# Recognising a mixed hydrophobic and charged surface with a nanobody

Where greasy side chains lie among charged ones, a binder has to cover the first without stranding the second away from water or a partner. A site on a bacterial DUF4258 domain-containing protein posed this problem for a nanobody. All structures and binding effects described here were computed, not measured, and may be mistaken.

Target sequence: MHIDTLTFIKACIKHRKILWTYHVNMRLKKRFIPRDAILFSVNTYEIIEEYPRDKYLPSYLIYAAYKDLIIHIQIAVDINNDSITIVTAYRPTLDKWEMDLKTRRKP

Starting nanobody: QVQLQESGGGLVQAGGSLRLSCAASGYTGIFPLMAWYRQAPGKEREFVAAIDGFGKPSYADSVKGRFTISRDNAKNTVYLQMNSLKPEDTAVYYCAALRFIRGVLNGYWGQGTQVTVSS

A model of the two together, with the target as the first chain:
Amino acid sequence: MHIDTLTFIKACIKHRKILWTYHVNMRLKKRFIPRDAILFSVNTYEIIEEYPRDKYLPSYLIYAAYKDLIIHIQIAVDINNDSITIVTAYRPTLDKWEMDLKTRRKP
Amino acid sequence: QVQLQESGGGLVQAGGSLRLSCAASGYTGIFPLMAWYRQAPGKEREFVAAIDGFGKPSYADSVKGRFTISRDNAKNTVYLQMNSLKPEDTAVYYCAALRFIRGVLNGYWGQGTQVTVSS
Repeated sequence: MHIDTLTFIKACIKHRKILWTYHVNMRLKKRFIPRDAILFSVNTYEIIEEYPRDKYLPSYLIYAAYKDLIIHIQIAVDINNDSITIVTAYRPTLDKWEMDLKTRRKP
Repeated sequence: QVQLQESGGGLVQAGGSLRLSCAASGYTGIFPLMAWYRQAPGKEREFVAAIDGFGKPSYADSVKGRFTISRDNAKNTVYLQMNSLKPEDTAVYYCAALRFIRGVLNGYWGQGTQVTVSS
């Protein structure tokens, strides 16, 4: 694959090549994060952390903005199957993140 | 222009309590995040507590169980109830607020209020 990871992720979002698990859907409901916050914020996506050594697939932490909501989305990338999986999503807090909500606080 | 004004600081003996307030002016909406930070002399400013627009709080480990953050959206005010105060809590306490403007995250800081805890 010769395209960068963020470009691949955005393409999968735009073309709905996304795996949604039951557990992720339940977590999004509990956290008051609508699917629209993931699907319609794609132009704001920034990769803020990378996890290339995740157990099954490399994953990436995405910063996204939707209306008045800032969320982080962990996305596993499956190049071979031309798809992505939403691993989790949450509203970041200032106990772990700097005020930009993109920089993890160093111990 | 958004402005944050803290109040409620002062001198208190160890084991005592104080309640800080931070009133926001120049904005009538709900801030997605409001927070308290503190800075002791010679140290970096550190996170204390935050509360989101839904009222969900988060706390630094050092203050969990002793401090409670809350907000009154009608007054655009955030509060910090500080109980069981320790000399280590001595610092200037700063209010912070985050808002989203046309795709850009904006942060605001108050001027700070001194909290001194004597042994």

Residues are numbered sequentially along each chain, not by an antibody scheme. The site had two main parts. One target loop presented Leu94, Met99 and Leu101 alongside the polar Arg91, Thr93 and Asp95, and was met by the nanobody's framework and all three of its binding loops, CDR1 to CDR3. A strand-and-loop segment of the target, from Ala65 to Ile70, faced CDR3.

## The target's Leu94 and Leu101

The first candidate, Leu33→Gln in CDR1, was predicted to leave binding about the same. Leucine had rested against the target's Leu101, whereas glutamine lay against Leu94 and hydrogen-bonded to the backbone of Pro92 and Leu94. The new bonds may have roughly repaid the cost of burying an amide and surrendering a hydrophobic contact. Leucine was kept.

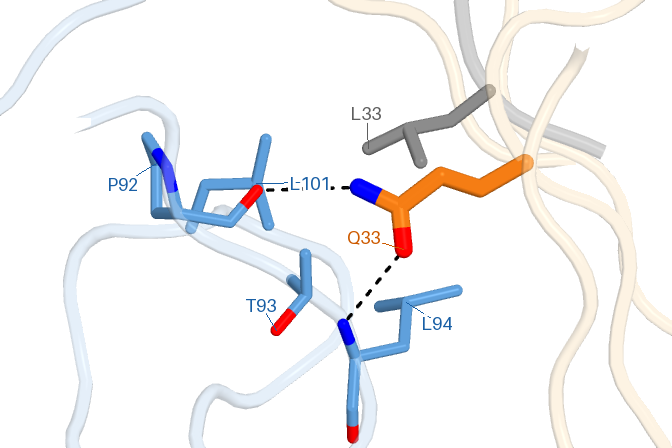
Leu33→Gln, with the old side chain in gray, the new one in orange and the target's Pro92, Thr93, Leu94 and Leu101 in blue. Throughout, dashed lines are the polar contacts of just the one model drawn; some don't hold up in repeat predictions, and the text doesn't count them.

Leu33→Glu, at the same position, was predicted to impair binding. Glutamate also met the target's Leu94 and bonded to its backbone, but lacked the bond to Pro92. Unlike an amide, a carboxylate cannot donate a hydrogen bond to a backbone carbonyl, and it is costlier to remove from water, which probably separated this result from glutamine's.

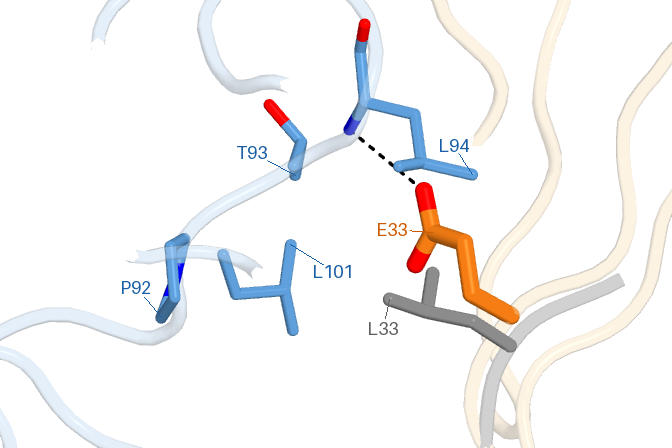
Leu33→Glu beside the target's Pro92, Thr93, Leu94 and Leu101.

In CDR3, Leu98→Met impaired predicted binding. The branched leucine had touched both Met99 and Leu101 of the target, while methionine reached only Met99. The binder's Leu33 also lost Leu101, and its Asp52 and Phe54 both lost Arg91. Such scattered losses suggest that leucine's shape helped seat the whole target loop.

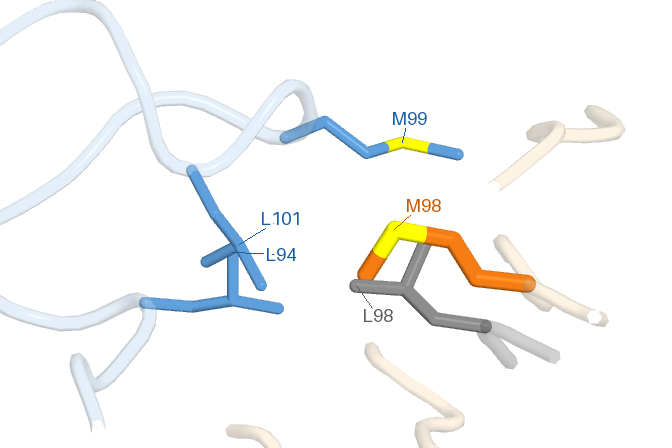
Leu98→Met with the target's Leu94, Met99 and Leu101.

## CDR2 opposite the target's Arg91 and Asp95

Ser58→Asp was predicted to impair binding severely. The binder's serine had sat against the target's Thr93 and Asp95, but the candidate could not be placed reliably on the target, so its contacts are unknown. Repulsion between the new carboxylate and Asp95 is a plausible cause.

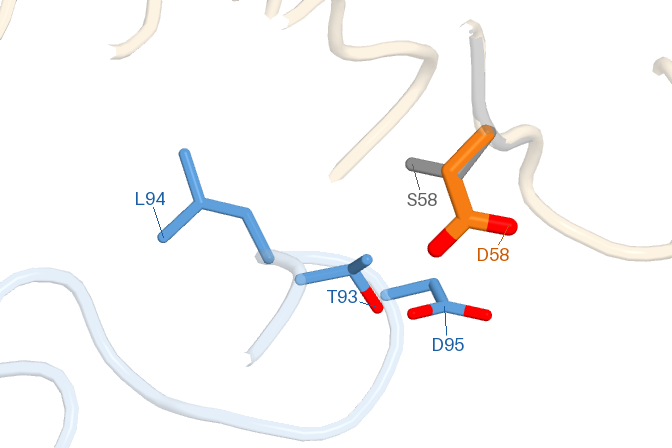
Ser58→Asp laid onto the earlier design's pose, near the target's Thr93, Leu94 and Asp95.

With Phe54→Met, modelled binding was impaired. The binder's ring had lain against the target's Arg91; methionine kept that neighbour and added the target's Phe32. A flat aromatic face can pair favourably with arginine's charged group, and a flexible chain may have been a poor replacement despite its extra contact.

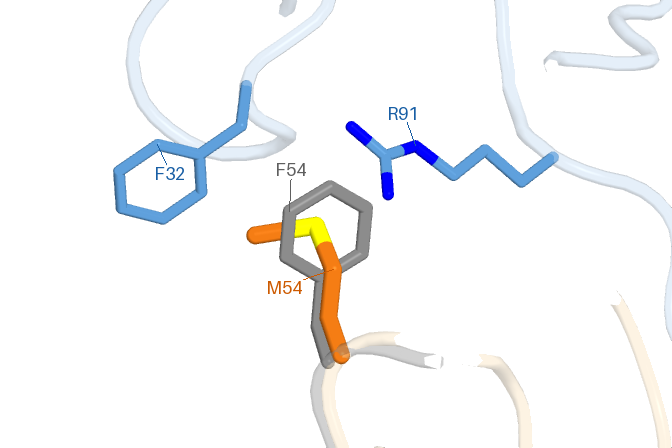
Phe54→Met with the target's Phe32 and Arg91.

The substitution Asp52→Asn was predicted to impair binding. Aspartate had formed a salt bridge with the target's Arg91, which asparagine only grazed. Because the two side chains are almost the same size, the lost charge is the likeliest explanation. The starting nanobody remained the best design so far.

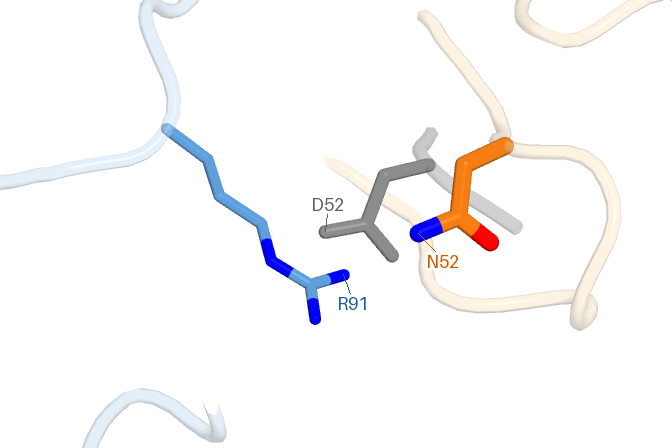
Asp52→Asn opposite the target's Arg91.

## CDR1 and CDR3 at the rim

Leu105→Gly in CDR3 made no appreciable difference to predicted binding. Removing the side chain ended its contact with the target's Leu101, and the binder's Ala96 drew away from the target's Met99. However, the binder's Phe100 now reached Leu101, perhaps compensating. The substitution was not carried forward.

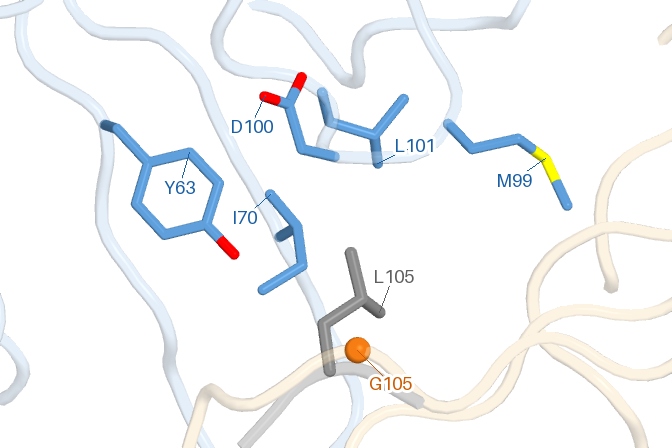
Leu105→Gly among the target's Tyr63, Ile70, Met99, Asp100 and Leu101.

In CDR1, Pro32→Ile was predicted to improve binding, and this candidate became the best design so far. Proline had brushed the target's Asp68, and isoleucine only brushed Asp68 and Ile70, but the neighbouring binder residue Leu33 gained a contact with the target's Thr93. With so little direct contact, the benefit may have come from releasing proline's constraint on the backbone.

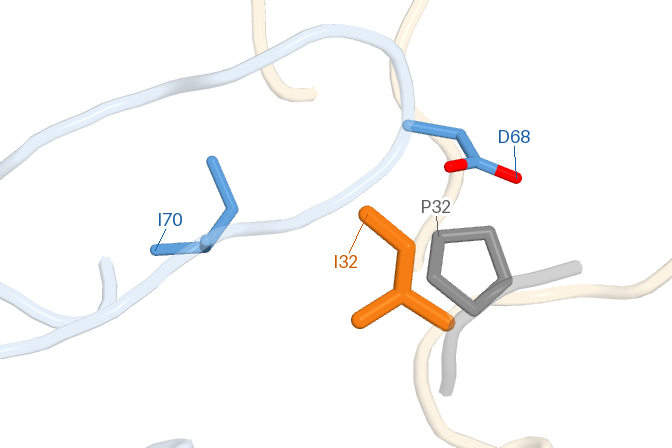
Pro32→Ile near the target's Asp68 and Ile70.

On that background, Gly103→Leu in CDR3 left computed binding essentially unchanged. Glycine had no persistent partner, and leucine merely skimmed the target's Thr44. The added hydrocarbon apparently buried too little surface to matter in this setting, and glycine stayed.

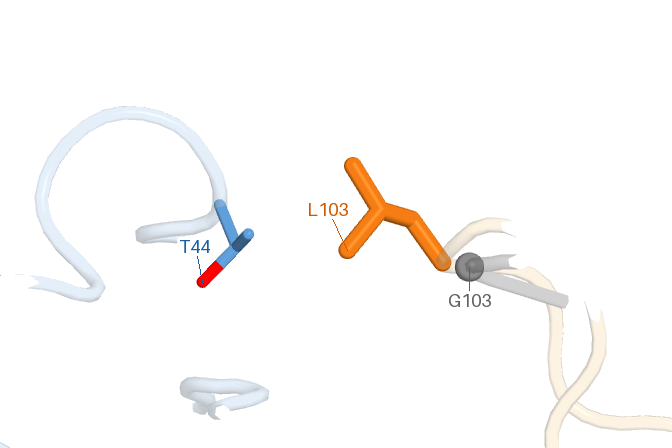
Gly103→Leu near the target's Thr44.

## Around the target's Thr93 and Ile70

Ser58→Asn in CDR2 was predicted to impair binding. In the best design so far, serine hydrogen-bonded to the target's Thr93 and touched Asp95. Asparagine kept only the Asp95 contact, while the binder's Leu33 lost Thr93 and its Asp52 lost the salt bridge to Arg91. Since a neutral replacement also fared poorly, size probably mattered here, with aspartate's charge an added burden.

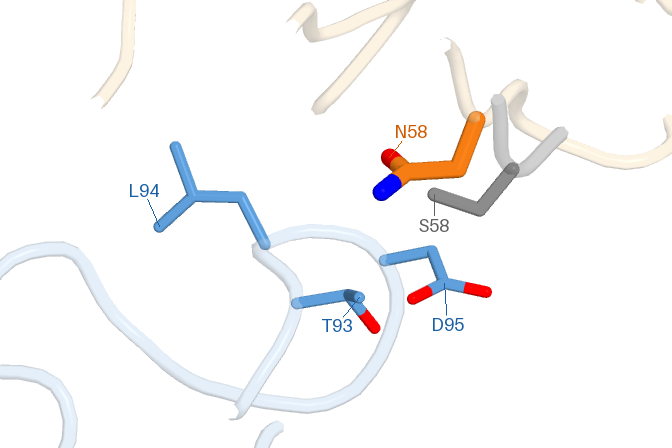
Ser58→Asn beside the target's Thr93, Leu94 and Asp95.

One candidate combined Ala35→Ile in CDR1 with Phe100→Glu in CDR3, and was predicted to impair binding greatly. Alanine had lightly touched the target's Leu94, and phenylalanine had covered Ala65 and Ile70. No dependable arrangement of the new complex emerged. Isoleucine may have crowded its surroundings, or glutamate may have been ill suited to a hydrophobic patch near the target's Asp68; the two effects could not be separated.

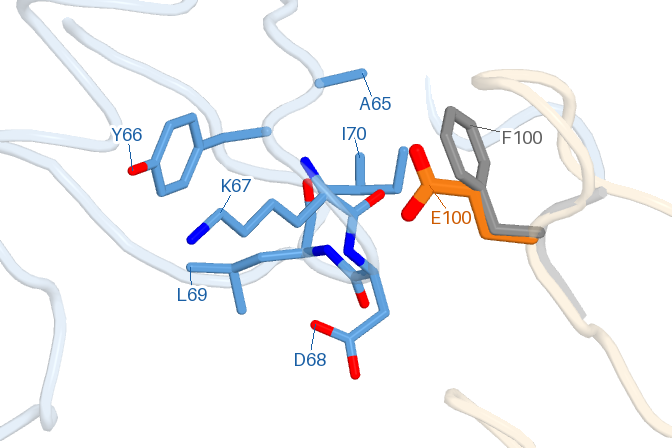
Phe100→Glu laid onto the earlier design's pose, with the target's segment from Ala65 to Ile70.

Exchanging isomers in CDR1, Ile32→Leu, kept predicted binding about level. Leucine made the same faint contacts with the target's Asp68 and Ile70, plus another with Leu101. This indifference to branching fits the idea that replacing proline mattered more than an exact fit. Isoleucine was retained.

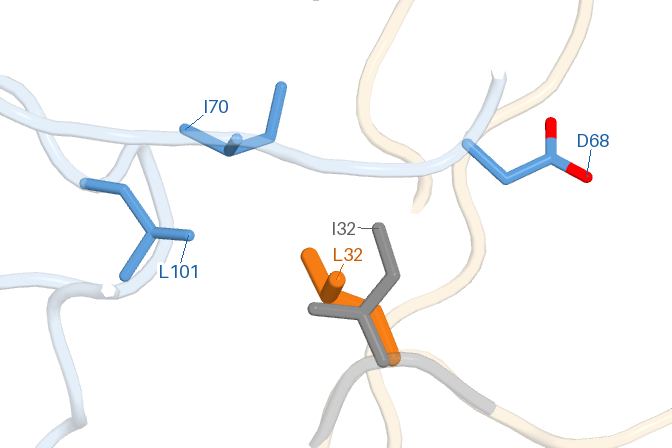
Ile32→Leu with the target's Asp68, Ile70 and Leu101.

## The base of CDR3 and the salt bridge

Ala97→Leu impaired binding in the prediction. Alanine had only just reached the target's Met99, and leucine found no lasting contact. Meanwhile the target's Thr93 lost both its contact with the binder's Leu33 and its hydrogen bond to Ser58. The extra bulk presumably acted indirectly, by shifting the nanobody's own loops.

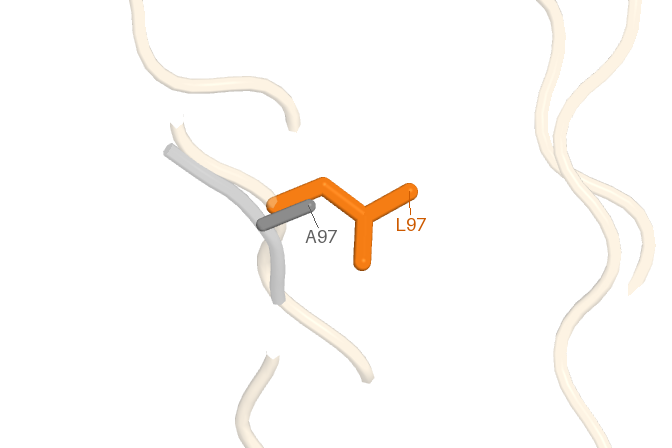
Ala97→Leu, with no target residue close enough to be drawn.

Together, Asp52→Asn in CDR2 and Tyr108→Trp in CDR3 were predicted to impair binding. The salt bridge to the target's Arg91 disappeared, and the binder's Leu33 parted from Thr93. Tryptophan, like tyrosine, hardly touched the target's Met99. Asp52→Asn had already been unfavourable alone and could account for the result; the larger ring did not rescue it.

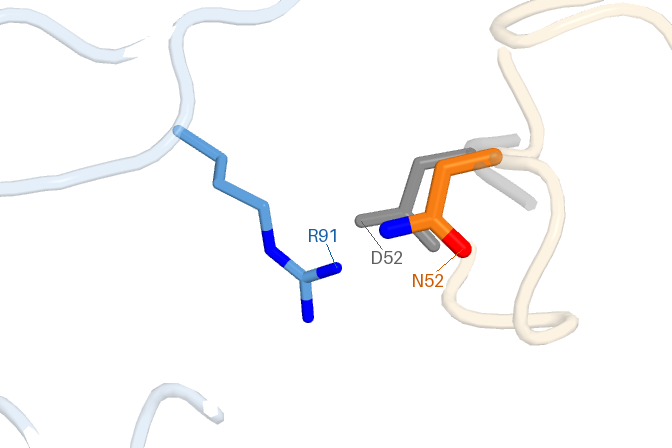
Asp52→Asn in the paired candidate, with the target's Arg91.

## CDR3 against the target's Ala65 to Ile70

Phe100→Val was predicted to improve binding and joined Ile32 in the best design so far. The ring had spanned the target's Ala65 and Ile70, whereas valine settled against Asp68 and Ile70. The binder's Ile32 now packed against Ile70 too, although its Ser58 lost the hydrogen bond to Thr93. A compact hydrophobic side chain may have let CDR1 and CDR3 close around Ile70 together.

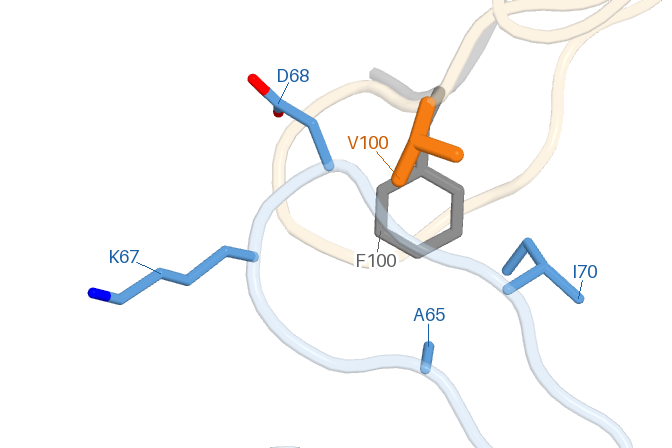
Phe100→Val with the target's Ala65, Lys67, Asp68 and Ile70.

The pair Arg99→Asn and Gly103→Leu improved predicted binding, and both were carried forward. Neither residue at binder position 99 engaged the target consistently. Gly103 by now lay just within reach of the target's Ala65 and Lys67, and leucine packed against these and Tyr66, while the binder's Leu105 gained Ile70.

The new packing is an attractive explanation, but leucine alone had made no difference earlier, when the binder still had Phe100 and Arg99. Val100, Asn99 or both may have positioned the loop to use it, so neither member of the pair can take sole credit.

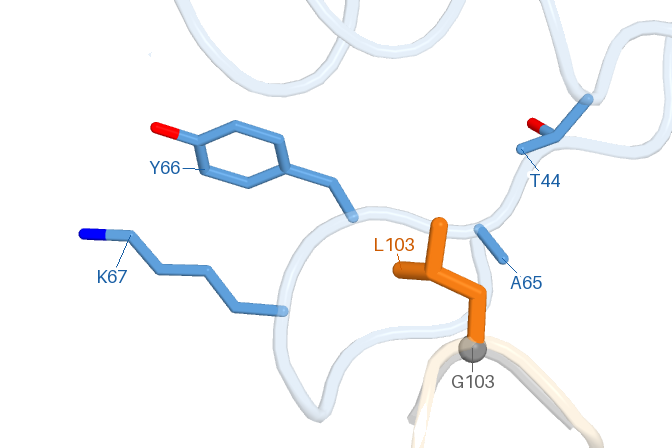
Gly103→Leu with the target's Thr44, Ala65, Tyr66 and Lys67.

## Around the target's Met99

At the start of CDR3, Ala96→Tyr was predicted to impair binding. Alanine had touched the target's Met99, and tyrosine reached both Met99 and Leu94. Yet the binder's Leu98 lost Met99, and its Leu105 lost Ile70. The large ring probably made its contacts by displacing neighbours that already fitted well.

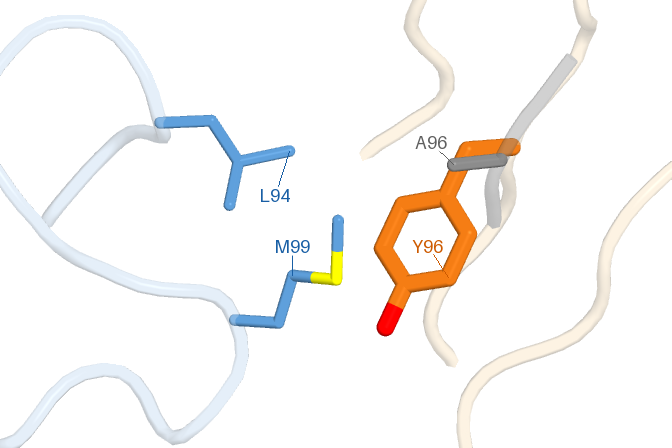
Ala96→Tyr beside the target's Leu94 and Met99.

## The interface as a whole

The best design overall carried Pro32→Ile, Arg99→Asn, Phe100→Val and Gly103→Leu. It was predicted to bind far better than the starting nanobody, and its interface was modelled with confidence.

Final sequence: QVQLQESGGGLVQAGGSLRLSCAASGYTGIFILMAWYRQAPGKEREFVAAIDGFGKPSYADSVKGRFTISRDNAKNTVYLQMNSLKPEDTAVYYCAALNVIRLVLNGYWGQGTQVTVSS

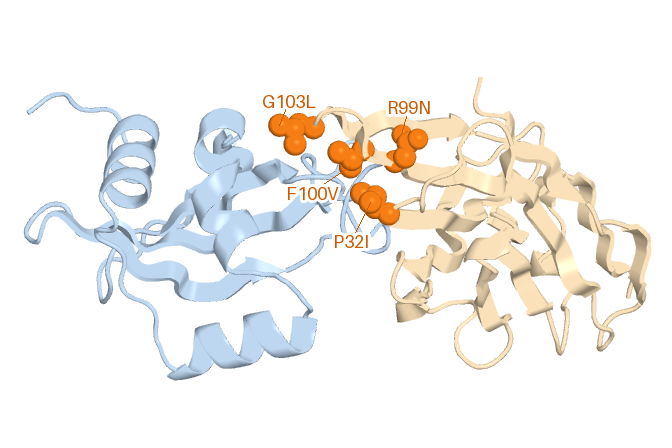
The whole final complex, with the target in pale blue, the binder in pale orange and the side chains that differ from the start as orange spheres.

The predictions favoured a closely fitted hydrophobic cover for the target's Leu94, Met99 and Leu101. The binder supplied it through Leu33, Ala50, Ala96, Leu98 and Leu105, with framework residues Tyr37, Phe47 and Trp109. Leucine was preferred to methionine at position 98, and alanine to the bulkier residues tried at 96 and 97. Position 33 tolerated a neutral amide, and position 105, in the starting design, could lose its side chain.

On the polar side, they favoured an acidic binder residue at 52 and an aromatic one at 54 for the target's Arg91, with a small, neutral serine at 58 beside its Thr93 and Asp95. Against the target's Ala65 to Ile70, the preference was for aliphatic side chains: isoleucine or leucine at binder position 32, valine at 100, and leucine at 103 in company with Asn99. The changes to avoid, by these predictions, were negative charge at binder positions 33 and 58, loss of the charge at 52, and added bulk where a small residue already fitted.